Student: The target is a CheW-like domain-containing protein from Negativicutes: MAQESLKLVVFTMETDNMVYEYGIPIEQVYEIIRPGKTMKLPGMPSFMEGVTNLRGSIIPVIDLKKRFALGVTAPKDTTRIVVVEINHQKCGIIVDDVLEILLIPTADMEKTPAIAGGISPNYIIGLGKVDDRLVIALSMDNILTEKEETVLASVV

The starting nanobody, numbered sequentially, is: QLQLVESGGGLVQAGGSMRLSCAASGTFNIQVMGWHRQAPGKQRELVARIIGSFIQYDDSVKGRFTISRDNTKNTVYLQMNSLKVEDTAVYYCAALPRVPSNPYALQRYWGQGTQVTVSS

Backbone model:
Amino acid sequence: MAQESLKLVVFTMETDNMVYEYGIPIEQVYEIIRPGKTMKLPGMPSFMEGVTNLRGSIIPVIDLKKRFALGVTAPKDTTRIVVVEINHQKCGIIVDDVLEILLIPTADMEKTPAIAGGISPNYIIGLGKVDDRLVIALSMDNILTEKEETVLASVV
Amino acid sequence: QLQLVESGGGLVQAGGSMRLSCAASGTFNIQVMGWHRQAPGKQRELVARIIGSFIQYDDSVKGRFTISRDNTKNTVYLQMNSLKVEDTAVYYCAALPRVPSNPYALQRYWGQGTQVTVSS
């Protein structure tokens, strides 16, 4: 019997010494890069850090902590940008660290409670439990509203 | 409160070896343990860590340093071989246990650091 599994790129967001583990399905991740120069543009949403050059392509950069009202990202050596695809558009997501790729059997995925790490259930695929780790699996498909996607597309 | 006690630092000649250890107190379930270092005038940087069964090294120490963990003692070790003068730093143990009252969170703890000095 074949068992479906979810491969997650596990990253963290840290606030007040609390470190939350999140995962993005690897199918939504294009690459992981170190933070580069980010250029702010007038009229950007507050959670948007600006745009950055990815090998000749300009992509928008989002701070997930700001998006989730969990704080702001203070750059450090472990800070990374996870380049994801949101509705056929590349977007950079600033995170505090990228830990590993984690394979979670679908049978071990649980429905989230109404509140998981302060994040709306609309963004959450589920809660992955592997050994004693709890990883909040996120879908990038729902991270932006349709209006926000239009705004981000208009600034690149 | 989790307490981390580092030991094993000191002075060593270049090319030499040294083993650091870090014991975590209490009954916490610790998901991530590892070592960072901070040289004078520089930012703290990751050296090596264990995340479950996954081991990660900074490129500057691969092949020279080995991290290991004894889960029965909640102790992490860093074996440092072929030491170079540029390895001179304060080495900090880090641990990220699961927060019992908030199952979605890990909490970062640091040791007080141990000086490693590599002389030429």

Tutor: All structures and binding outcomes here are computer predictions, not measurements.

Student: The first step is P103L, in the nanobody's CDR3. What happens?

Tutor: The proline only grazes target L134. The score is essentially unchanged, so the starting design remains the parent. Leucine also just brushes L134, although binder Q56 gains a hydrogen bond to the backbone of target L99.

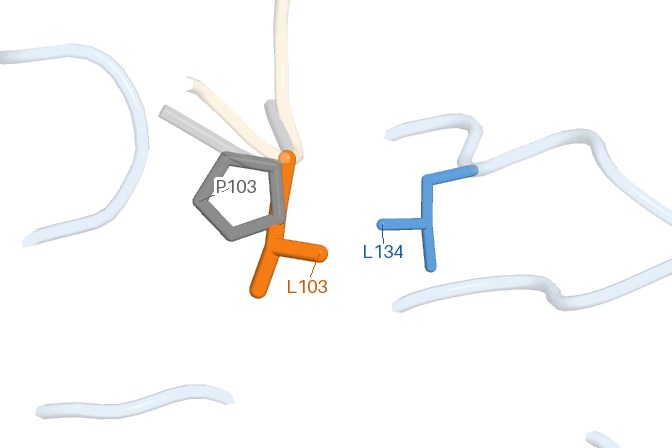
P103L beside target L134, with the old side chain gray, the new one orange and target residues blue. The close-ups each come from a single predicted structure, whose polar contacts are dashed; the text goes by what most predictions agree on, which may be fewer bonds.

Student: What about F54H, in CDR2?

Tutor: The phenylalanine rests against target E100. This variant is superior by the score and becomes the parent. Histidine keeps that contact, and binder Q56 bonds to the target's L99 backbone. That bond also appears with P103L without benefit, so the likelier explanation is that a polar ring suits an acidic neighbor.

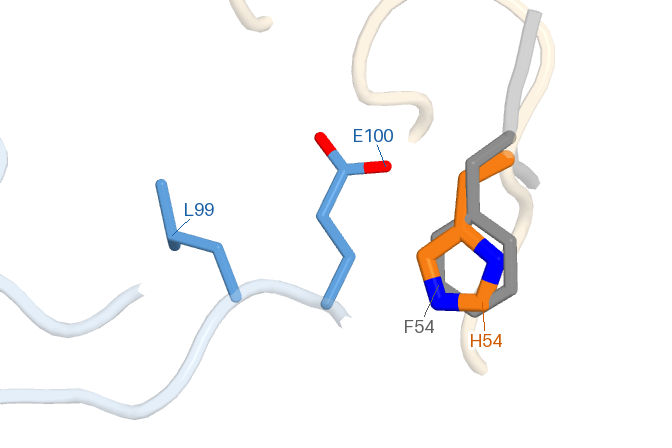
F54H with target L99 and E100.

Student: And N102W, in CDR3?

Tutor: The asparagine hydrogen-bonds to target Y20. By the model, binding is about as likely as before, and the parent stays. Tryptophan lies against target I115 instead, while binder H54 loses its contact and Y104 changes partners. The gains and losses may cancel.

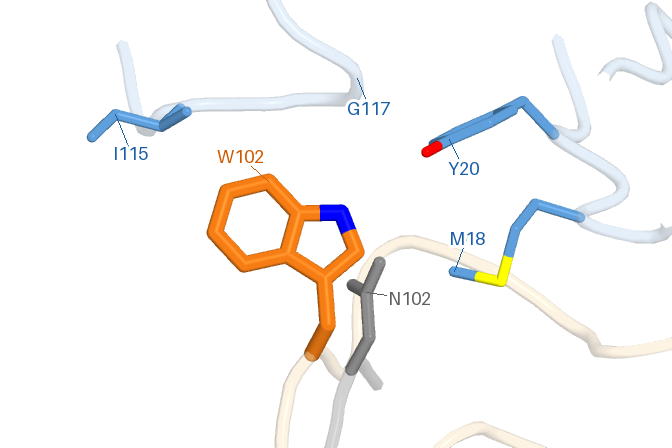
N102W among target M18, Y20, I115 and G117.

Student: How does L106I fare?

Tutor: This CDR3 leucine pairs backbone to backbone with target V19 and touches E21 on the same strand. The variant is far inferior by the score. Isoleucine keeps both interactions and adds packing against V19, so the contacts don't explain the drop.

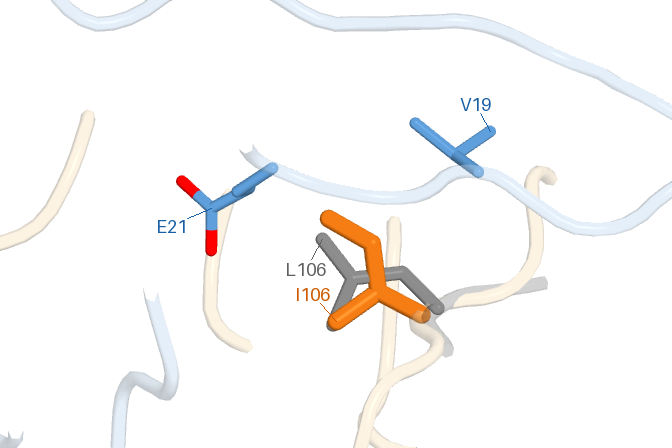
L106I beside target V19 and E21.

Student: Suppose R49F and Y104L come together?

Tutor: In CDR2, R49 forms a salt bridge with target D97. In CDR3, Y104 sits against target Y20, P113, A116, L127 and I136. The model finds the pair much less likely to bind. It cannot place the nanobody reliably, and this step alone doesn't show which mutation is responsible.

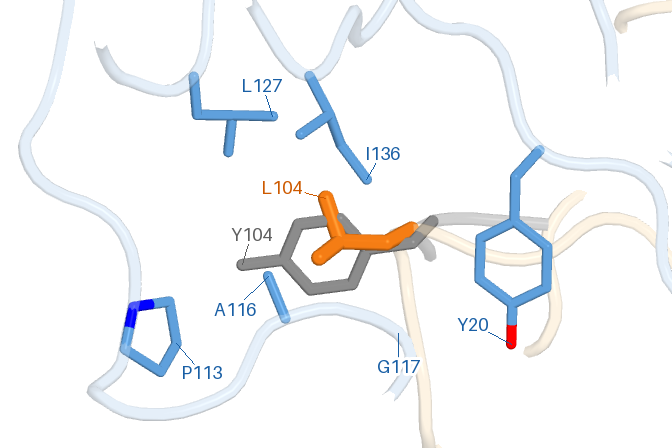
Y104L with target residues including Y20, A116 and L127.

Student: What do H54A and A105S do?

Tutor: Binder H54 contacts target E100, and A105 in CDR3 nestles against target M18 and Y20. Together they are far inferior by the score. Alanine hardly reaches E100 and serine keeps only Y20, though binder R49 gains a hydrogen bond to the target's V98 backbone. Lost packing at either site could be the cause.

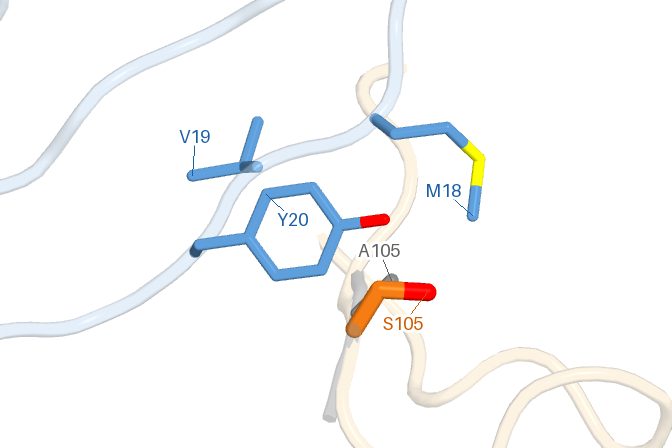
A105S beside target M18, V19 and Y20.

Student: And R49Y?

Tutor: The arginine pairs with target D97. Binding becomes less likely, by the model. Tyrosine leans on target L99, whose backbone now bonds to binder H54 instead of Q56. Target D77 loses its hydrogen bond with framework L46 and has the like-charged binder E45 nearby. Losing the salt bridge probably costs more than the new packing returns.

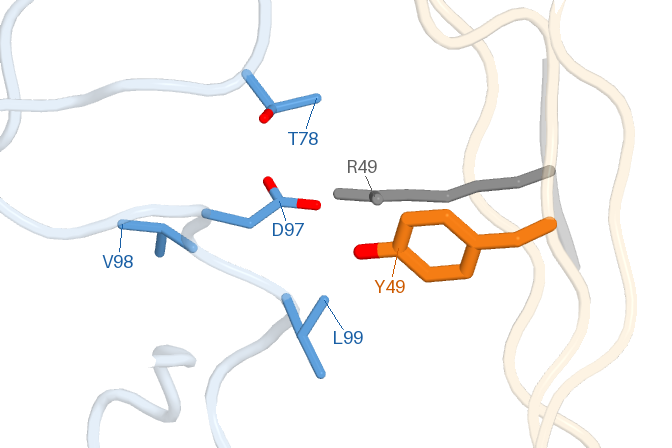
R49Y with target T78, D97, V98 and L99.

Student: What about R49H with R98L?

Tutor: Binder R49 bridges to target D97, while R98 in CDR3 hydrogen-bonds to the backbone of target D132. By the score, this variant is greatly inferior, and it has no dependable placement. Removing two positive charges near acidic residues may be the trouble, but their effects can't be separated.

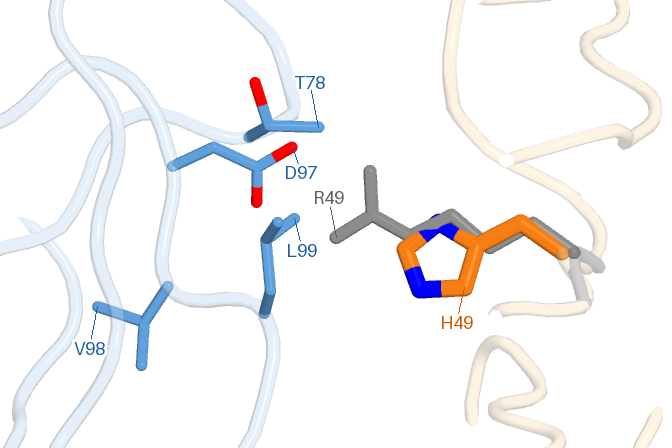
R49H, overlaid on the parent's pose, near target T78, D97, V98 and L99.

Student: And R49F alone?

Tutor: Again the residue replaced is the partner of target D97. The model rates the variant far less likely to bind and settles on no clear arrangement. R49F therefore does severe damage without Y104L, plausibly through the lost salt bridge. The contacts don't show why tyrosine is less harmful.

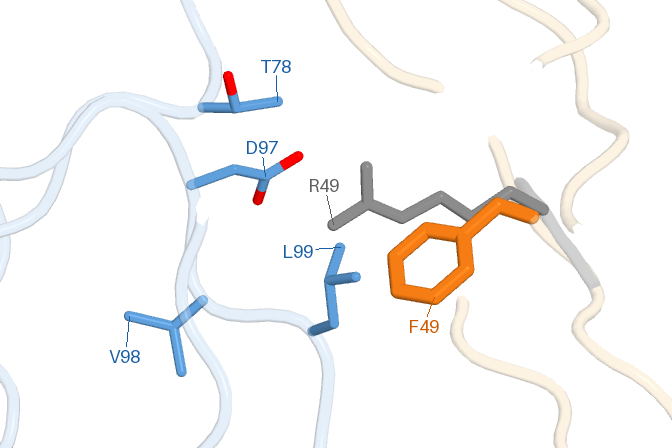
R49F, superimposed on the parent's pose, near target D97 and L99.

Student: How about Y104L with Q107P?

Tutor: Binder Y104 occupies the largely hydrophobic patch around target Y20 and L127, while Q107 in CDR3 just skims target N17. The combination is far inferior by the score, with no trustworthy contacts to read. Proline might distort the backbone between binder L106 and R108, which both pair with the target's backbone, but this step doesn't isolate it.

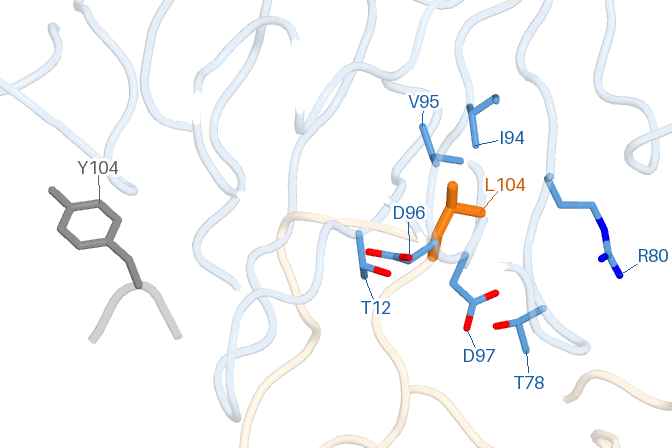
Y104L, overlaid on the parent's pose, with target residues including T78, R80 and D97.

Student: What does R98H do?

Tutor: The arginine donates a hydrogen bond to the target's D132 backbone. With histidine, the nanobody is less likely to bind, by the model. The ring touches D132 without that bond, perhaps because it lacks arginine's reach. New packing of binder Y104 on target L134 and binder R108 on target V19 doesn't compensate.

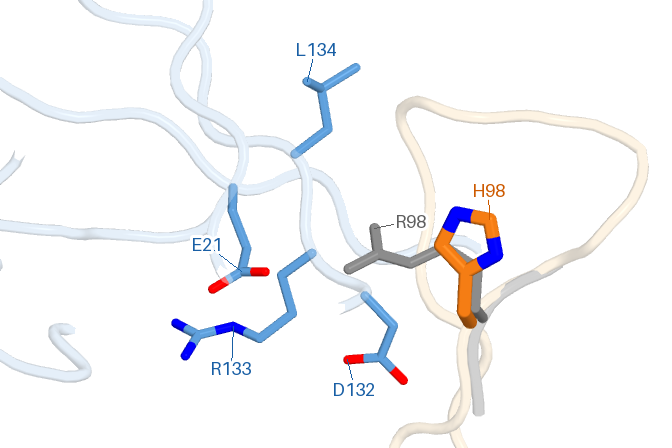
R98H among target E21, D132, R133 and L134.

Student: And H54Y together with Y104L?

Tutor: Binder H54 lies against target E100, and Y104 covers the hydrophobic patch. The pair is about level with the parent by the score and isn't kept. Tyrosine retains E100, leucine meets target Y20, A116, L127 and L134, and binder Q56 loses its bond to target L99. Both mutations could be neutral, or they could offset each other.

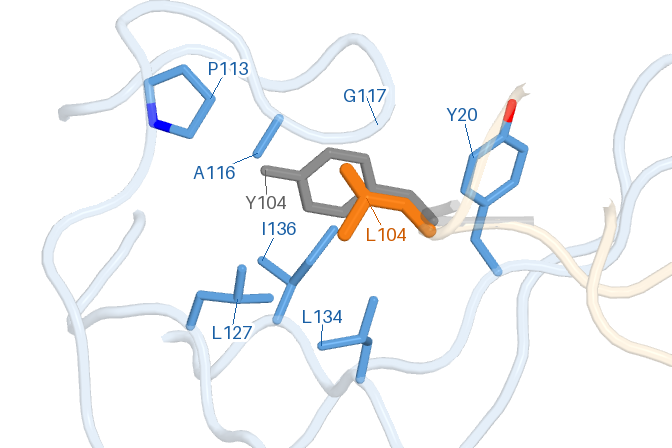
Y104L with target residues including Y20, L127 and L134.

Student: What happens with A105W?

Tutor: The alanine fits against target M18 and Y20. Binding is far less likely, by the model, which finds no convincing way to seat this variant. Tryptophan is probably too bulky for a position so close to the target strand.

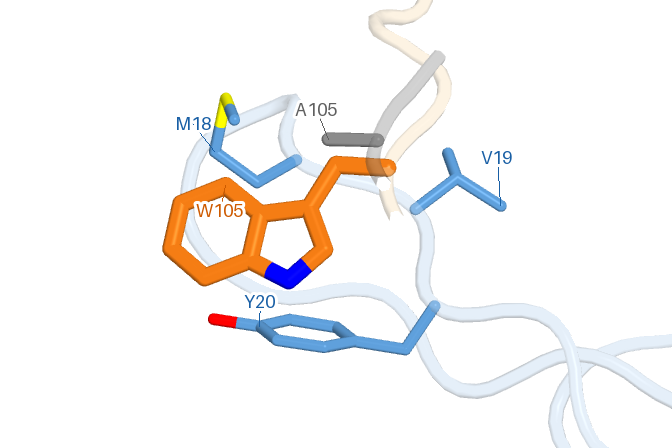
A105W beside target M18, V19 and Y20.

Student: And L106V?

Tutor: The leucine has its backbone bond to target V19 and its contact with E21. Valine is much inferior by the score, leaving the complex uncertain. Both valine and isoleucine branch right beside the backbone, so this site may prefer leucine's shape.

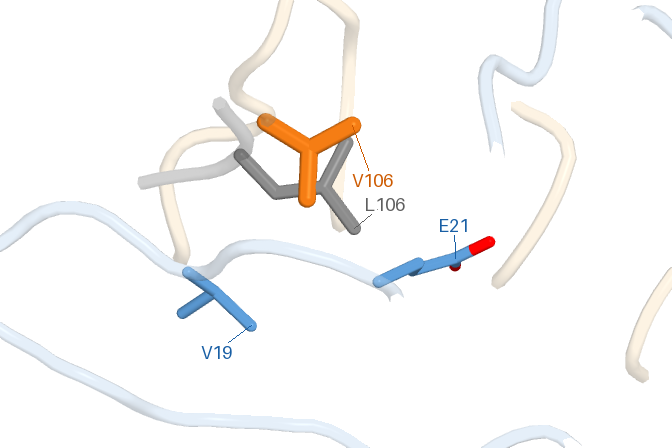
L106V beside target V19 and E21.

Student: What about Y104L by itself?

Tutor: The tyrosine contacts target Y20, P113, A116, L127 and I136. Leucine is superior by the score and joins H54 in the new parent. It gives up P113 and I136 but gains target L134, which binder R98 now touches too. A compact nonpolar side chain may fit this patch better. In hindsight, Q107P probably drives its pair's decline, and H54Y seems to cancel leucine's benefit.

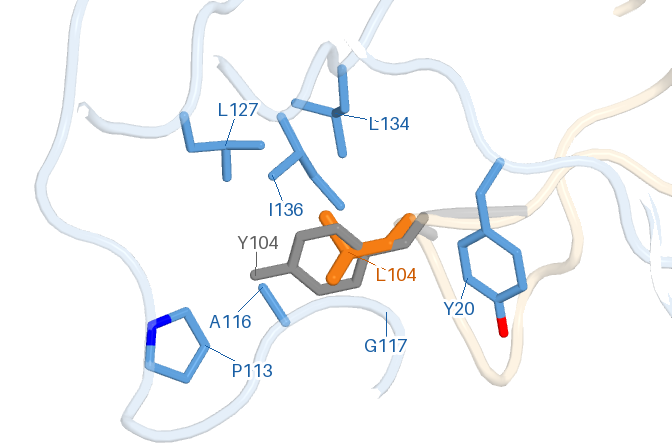
Y104L among target Y20, P113, A116, L127, L134 and I136.

Student: And N29S with Q107H?

Tutor: In this parent, N29 in CDR1 scarcely reaches target D132, and Q107 rests on target M18. The model makes the pair more likely to bind, so both are kept. Serine hydrogen-bonds to D132, and histidine contacts target N17 as well as M18. Binder Q31 and R108 gain packing on target R133 and E14, respectively, while binder R98 and L106 lose theirs on L134 and E21. Either mutation, or both, could supply the gain.

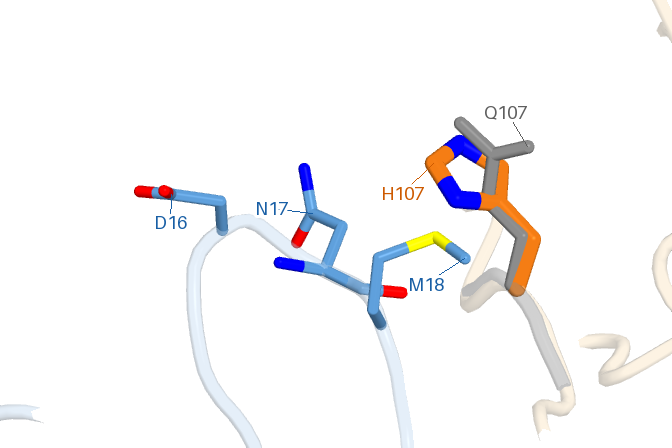
Q107H beside target D16, N17 and M18.

Student: Which design is best overall?

Tutor: The one carrying N29S, F54H, Y104L and Q107H. It is far superior to the start by the score, though its interface is predicted with only moderate confidence. Its sequence is: QLQLVESGGGLVQAGGSMRLSCAASGTFSIQVMGWHRQAPGKQRELVARIIGSHIQYDDSVKGRFTISRDNTKNTVYLQMNSLKVEDTAVYYCAALPRVPSNPLALHRYWGQGTQVTVSS

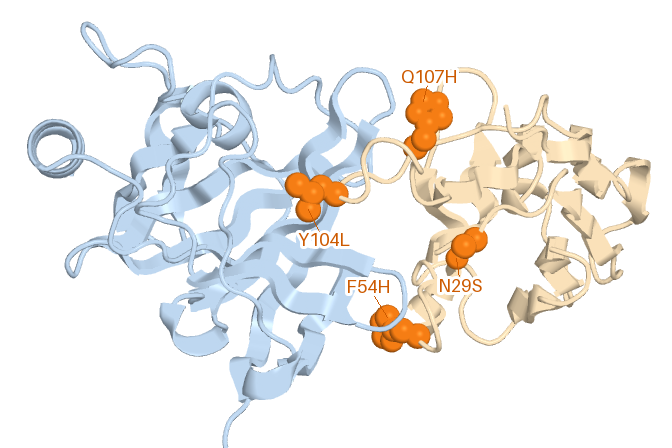
The final complex, with the target pale blue, the binder pale orange and side chains that differ from the start as orange spheres.

Student: What does this target want from a binder?

Tutor: The predictions favor a CDR3 that runs along target N17 to Y20, with backbone bonds from binder L106 to target V19 and from binder R108 to target N17. They favor arginines facing acidic residues: binder R49 with target D97, R98 with the D132 backbone, and R108 with E14, although R108 is never varied.

On the binder, they also prefer leucine at 104 for the hydrophobic patch, a small alanine at 105, leucine at 106 and histidine at 54. Serine at 29 and histidine at 107 are supported only as a pair. The predictions argue against aromatic rings at 49, histidine at 98, great bulk at 105, isoleucine or valine at 106, and probably proline at 107.